The starting design, an 89-residue minibinder, sat against the cell shape determination protein CcmA from an unclassified Desulfobacteraceae bacterium, pairing two of its strands with the target's C-terminal segment. All structures and binding changes described here came from computational prediction, not experiment.

Target sequence: MSKKKESKNLSIIDSDLKIEGKLESKGRLVIKGTVRGSIIGETIIIAEGGNVCSDAQVASITIGGSFEGDITASNELIILSTGKCSGKASCKDLVVENGGVLNADVTW

Starting binder sequence: QRLRRRRLSGFEFRELSREGAPPHFAFEGRGGSLRIRMDSDGTLRAQLIYRDENGEEVVAELEHPAYDAESEAARAEFRARLAAFLAAQ

The site ran from Lys92 to Trp108, so residues numbered 92 or higher are the target's and all others the binder's. The binder's second strand made backbone hydrogen bonds to Gly99, Gly100, Leu102 and Ala104, and its third to Lys92, Leu94 and Val96. The loop between them met the target's turn at Asn98, while Phe25, Ile36, Met38 and Leu44 gathered around Trp108.

The first mutant was L16M/P23F/F25E/R35V. Leu16 had rested on Asn103, Pro23 had grazed Asp105, Phe25 had packed against Val106 and Trp108, and Arg35 had formed a salt bridge with Asp93. The combination was predicted to be severely detrimental to binding, and no reliable complex emerged. Putting a charge against a hydrophobic patch and removing the salt bridge were both plausible causes.

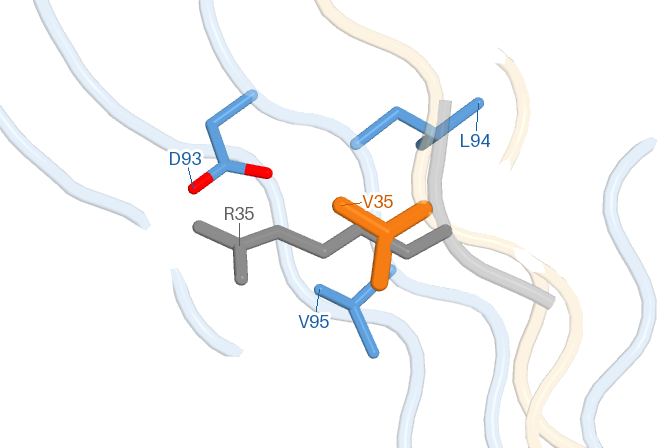
R35V near target Asp93, Leu94 and Val95, with the mutant laid onto the earlier pose (old side chain gray, new one orange, target residues blue). Each close-up shows one of several predicted models, with close polar atoms joined by dashes; only those that persist from model to model count as bonds in the text.

In A26Y/G31Y/G32E, an alanine that brushed Leu102 and Asn103 was replaced along with two loop glycines whose backbones bonded to Asn98. This form was modelled to grip the target less tightly. Both hydrogen bonds survived, but Tyr26 only skimmed Val101 and Leu102, and Leu16 left Asn103. The larger side chains gained little and may have strained the loop.

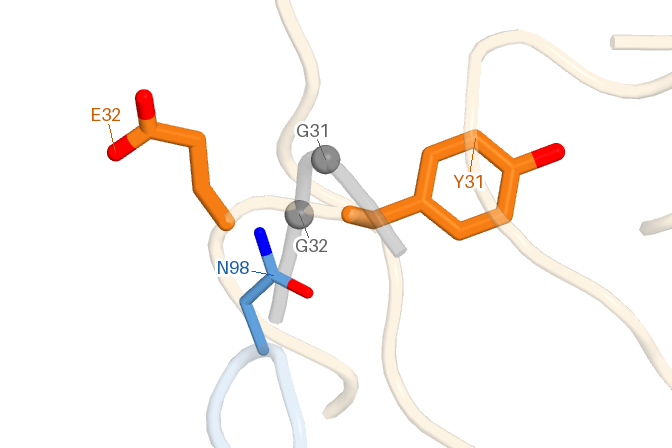
G31Y and G32E beside target Asn98.

P22T/A26L/E28R/L86V altered Pro22, which lay on Asp105, and Ala26 and Glu28, which lightly touched the stretch from Gly100 to Asn103. Leu86, in the helix, had no lasting target contact. These mutations were expected to lower affinity sharply. The binder could no longer be placed with confidence, and the modest original contacts did not explain why.

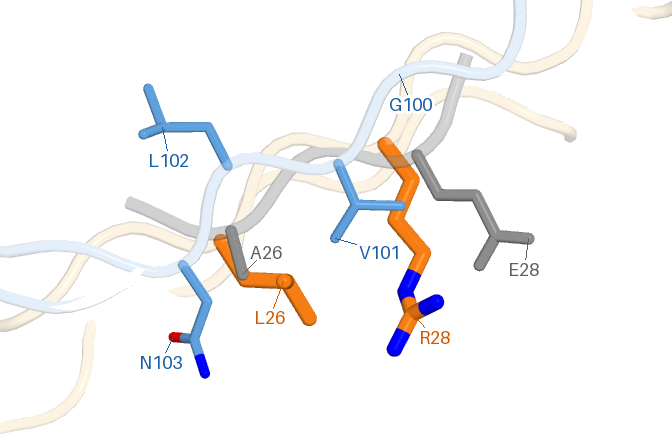
A26L and E28R along target Gly100, Val101, Leu102 and Asn103.

Next came F25T/S33K/I36F/R37K. Phe25 and Ile36 had both packed on Trp108, with Ile36 also against Leu94, while Ser33 lay on Glu97 and Arg37 on Asp93. The predicted effect on binding was strongly unfavorable, leaving no trustworthy pose. Lysines seemed reasonable beside acidic residues, so I suspected the simultaneous reshaping of two hydrophobic side chains, though neither was tested alone.

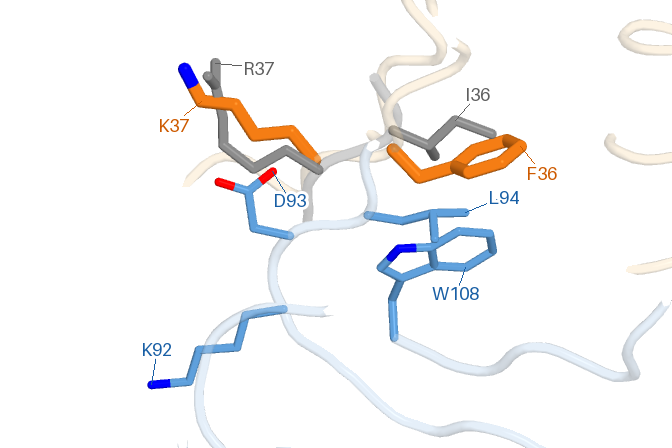
I36F and R37K near target Lys92, Asp93, Leu94 and Trp108, with the mutant superposed on the earlier pose.

F27W/S33A/L34D/L44F changed the residues that packed on Val96 and Leu102 (Phe27), touched Glu97 (Ser33), paired with the Val96 backbone (Leu34) and leaned on Trp108 (Leu44). The computed grip was far weaker, with no settled binding mode. Aspartate is a poor strand former and could have disturbed the pairing, or the bigger rings could have crowded the interface.

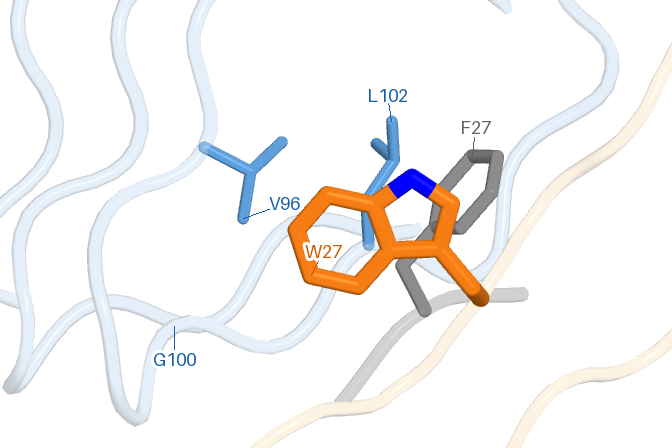
F27W with target Val96, Gly100 and Leu102.

L16A/F25Y/R30K/R35V involved Leu16 on Asn103, Phe25 on Val106 and Trp108, Arg30 at the fringe of Asn98, and Arg35 on Asp93 and Val95. Affinity was expected to fall steeply, and the complex was again uncertain. This mutant shared R35V with the first, which cast suspicion on the missing salt bridge, but both also changed positions 16 and 25.

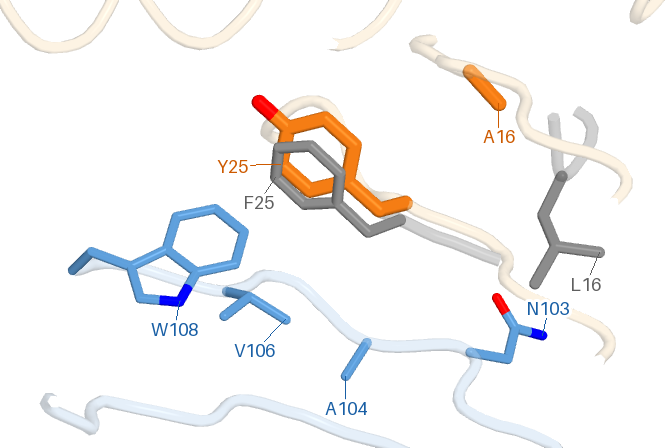
F25Y and L16A near target Asn103, Ala104, Val106 and Trp108.

L44V shortened a single side chain on the fourth strand, one that had packed against Trp108. For predicted binding, it was detrimental. Val44 made no persistent target contact, and the hydrogen bond from the Ile36 backbone to Trp108 also disappeared. Leucine's extra reach apparently helped hold the tryptophan in place.

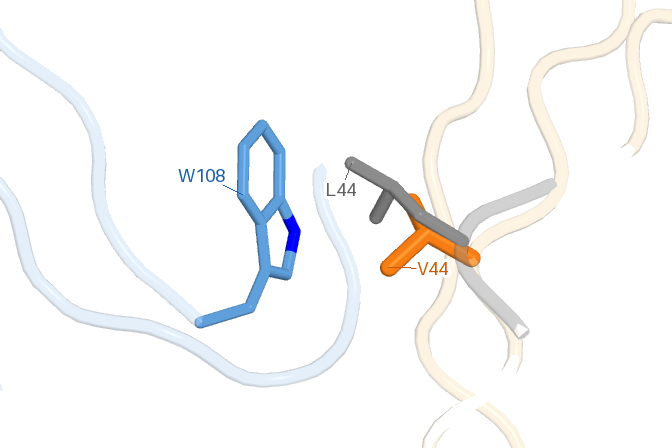
L44V beside target Trp108.

L16E/F27I/L44R replaced the side chains lying on Asn103, on Val96 and Leu102, and on Trp108, respectively. This form was predicted to hold the target much less tightly and gave no dependable pose. Two leucines had become charged, and Arg44 may have been a poor fit in the hydrophobic cluster. The effect of F27I could not be separated from theirs.

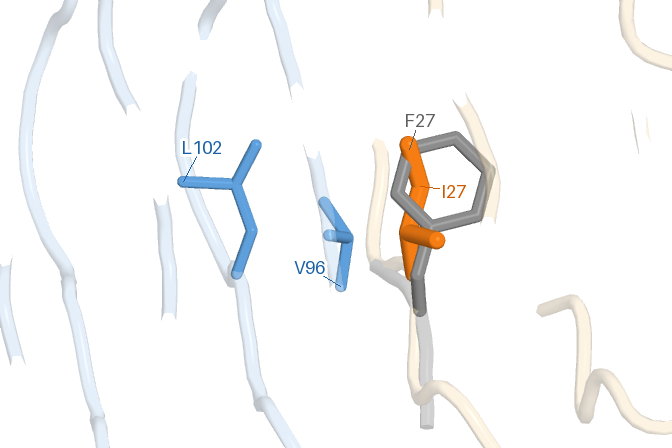
F27I with target Val96 and Leu102.

In G31N/S33H/I36M/R37W, the original residues had bonded to Asn98 (Gly31) or packed on Glu97 (Ser33), Leu94 and Trp108 (Ile36), and Asp93 (Arg37). A large loss of affinity was expected, and no convincing complex formed. Losing a strand-favoring isoleucine and a positive charge near Asp93 might have contributed, as might the altered loop.

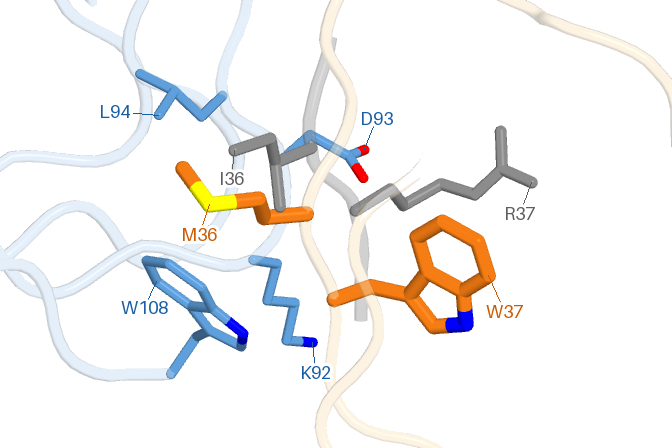
G31N's companion mutations I36M and R37W near target Lys92, Asp93, Leu94 and Trp108.

G31T changed only the loop glycine whose backbone bonded to Asn98. It proved highly detrimental to modelled binding, leaving the binder's position unresolved. Since a mutant carrying Tyr31 had still docked, size alone was an unlikely explanation. Threonine branches close to the backbone and may have resisted the conformation this turn required.

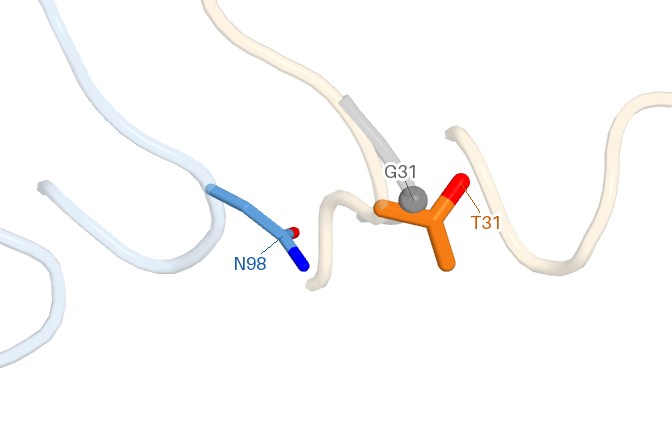
G31T beside target Asn98.

G29E put a side chain on the glycine that paired with the backbones of Gly99 and Gly100. The predicted grip was much looser, with no credible pose. The chains approached closely here, and a long, charged side chain probably could not be accommodated.

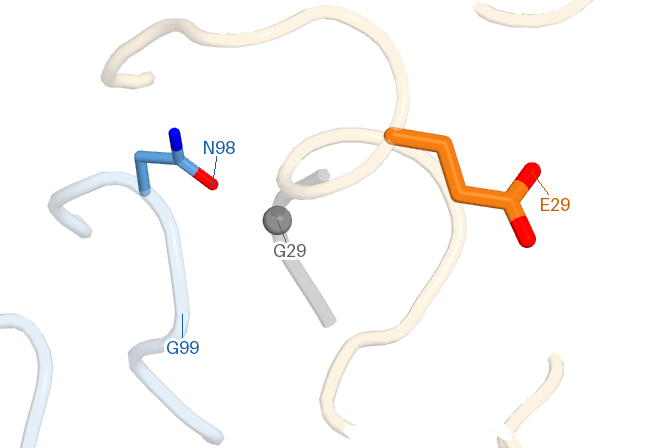
G29E near target Asn98 and Gly99, with the mutant overlaid on the earlier pose.

M38F replaced the methionine that paired with the Lys92 backbone and packed on Trp108. It was expected to reduce affinity greatly, and the complex lost its defined arrangement. A rigid ring presumably fitted poorly where an aliphatic chain had nestled against the tryptophan.

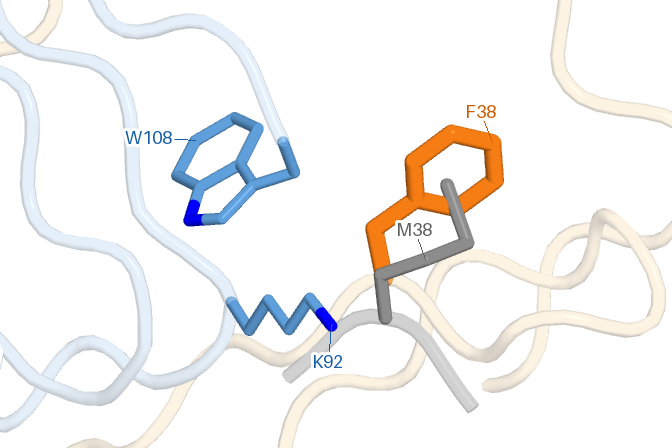
M38F with target Lys92 and Trp108.

P22S exchanged the loop proline that rested on Asp105. This was predicted to benefit binding, and the mutant became the current lead. Ser22 itself hardly touched Asp105, but Tyr67 now packed on Trp108. A more flexible loop may have let the binder settle differently, although the local contacts did not explain the gain.

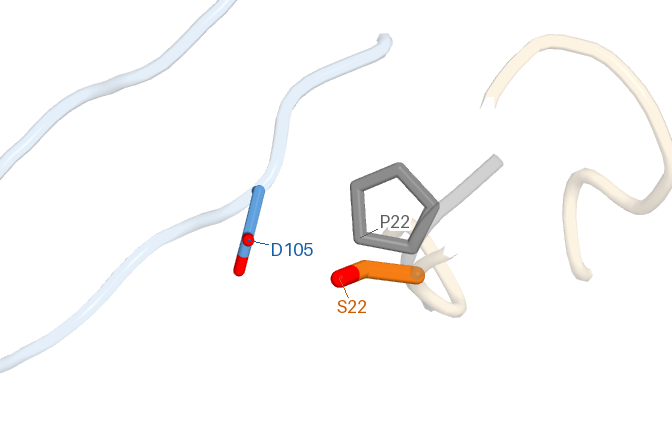
P22S beside target Asp105.

A26N/F27I/G29A was built on that lead, in which Ala26 grazed Leu102 and Asn103, Phe27 packed on Leu102, and Gly29 bonded to Gly99 and Gly100. The new form was computed to grip more tightly, and all three mutations were carried forward. Each position kept its contacts. Pro23 gained packing on Asp105 and a backbone bond to Val106, and Glu28 met Val101, while Tyr67 and Phe78 left Trp108. Isoleucine and alanine may have firmed up the strand, though no single mutation could be credited. Evidently position 29 had room for a methyl group, and Ile27 was acceptable in this setting.

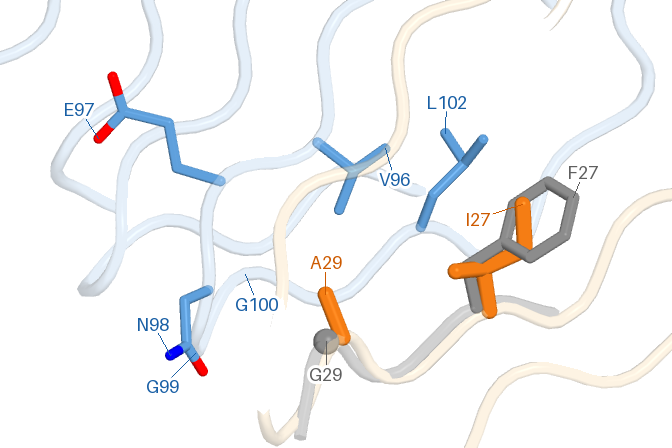
G29A and F27I alongside target Val96 through Gly100 and Leu102.

L16P/S33T/A80R changed Leu16, by now only brushing Asp105, and Ser33, which packed on Glu97 and bonded to the Asn98 backbone. Ala80 had no regular target contact. Affinity was expected to stay about the same, so the current lead was retained. Thr33 preserved serine's interactions, and neither Pro16 nor Arg80 engaged the target. Ile27 gained Val96 and Phe78 regained Trp108, perhaps offsetting the loss of Pro23's contacts.

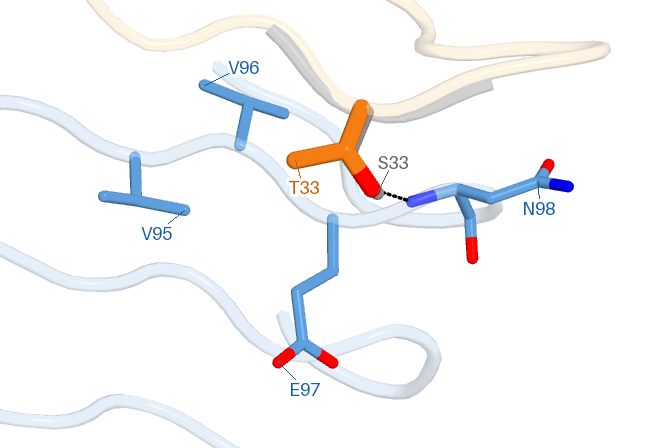
S33T with target Val95, Val96, Glu97 and Asn98.

E12I/F25L/S33T/M38L combined the same Ser33 substitution with changes at Glu12, which made no stable target contact, Phe25, on Val106 and Trp108, and Met38, on Lys92 and Trp108. For predicted binding the set was beneficial, and it became the current lead. Leu25 kept Val106 and the backbone bond to Ala104 but released Trp108. Thr33 and Leu38 maintained their predecessors' contacts, and Ile12 stayed off the interface. Ile27 picked up Val96, His24 traded its hydrogen bond to Asp105 for packing, and Pro23 disengaged. The leucines may have fitted more comfortably near the tryptophan, but their contributions were not isolated.

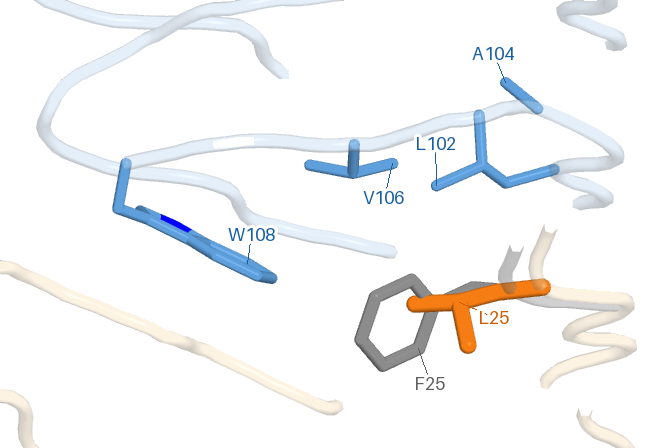
F25L among target Leu102, Ala104, Val106 and Trp108.

L25F/R30Q/A69Q restored phenylalanine where Leu25 packed on Val106, and changed Arg30 and Ala69, which just reached Asn98 and Trp108, respectively. This form was predicted to bind less tightly and was set aside. Yet Phe25 recovered Trp108, Gln69 packed on that residue and bonded to its backbone, and His24 and Gly32 gained hydrogen bonds to Asp105 and Asn98. Gln30 remained peripheral. Ile27 lost Val96, which may have mattered more than the additions, though the contacts gave no firm explanation.

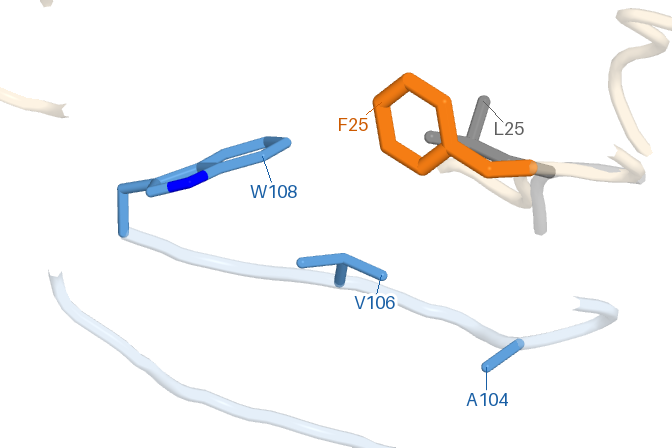
L25F with target Ala104, Val106 and Trp108.

The best design overall therefore carried E12I/P22S/F25L/A26N/F27I/G29A/S33T/M38L. It had a confidently modelled interface and was predicted to bind far better than the starting design.

Final binder sequence: QRLRRRRLSGFIFRELSREGASPHLNIEARGGTLRIRLDSDGTLRAQLIYRDENGEEVVAELEHPAYDAESEAARAEFRARLAAFLAAQ

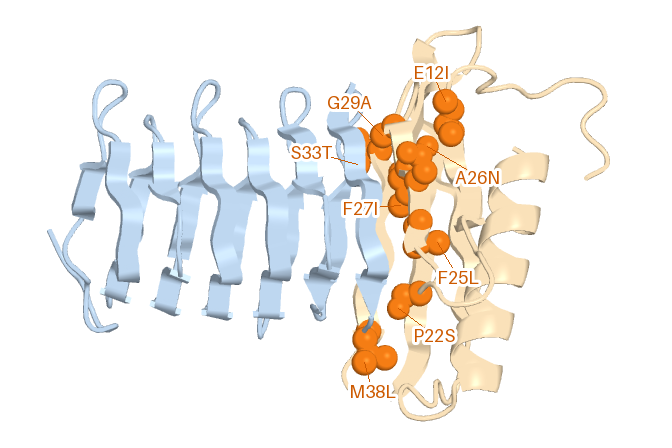
The final complex, with the target pale blue, the binder pale orange and the side chains that differ from the start shown as orange spheres.

Taken together, the predictions favored a binder that preserved backbone pairing on both sides of the target's turn, through positions 25, 27 and 29 on one strand and 34, 36 and 38 on the other. The best side-chain set was largely aliphatic: Leu25 on Val106, Ile27 on Val96 and Leu102, and Ile36, Leu38 and Leu44 around Trp108. Position 29 suited a small residue such as alanine, position 31 glycine, and position 33 serine or threonine, whose hydroxyl could reach the Asn98 backbone. Arg35 and Arg37 remained beside Asp93, and His24 lay along Asn103 to Asp105, although none of these was tested alone.

The clearest things to avoid were glutamate at 29, threonine at 31, phenylalanine at 38 and shortening Leu44 to valine. Charges in the hydrophobic patch were also suspect, on the weaker evidence of combined mutations. The predictions favored well-paired strands with closely fitting side chains, and extra contacts around Trp108 did not by themselves make a better design.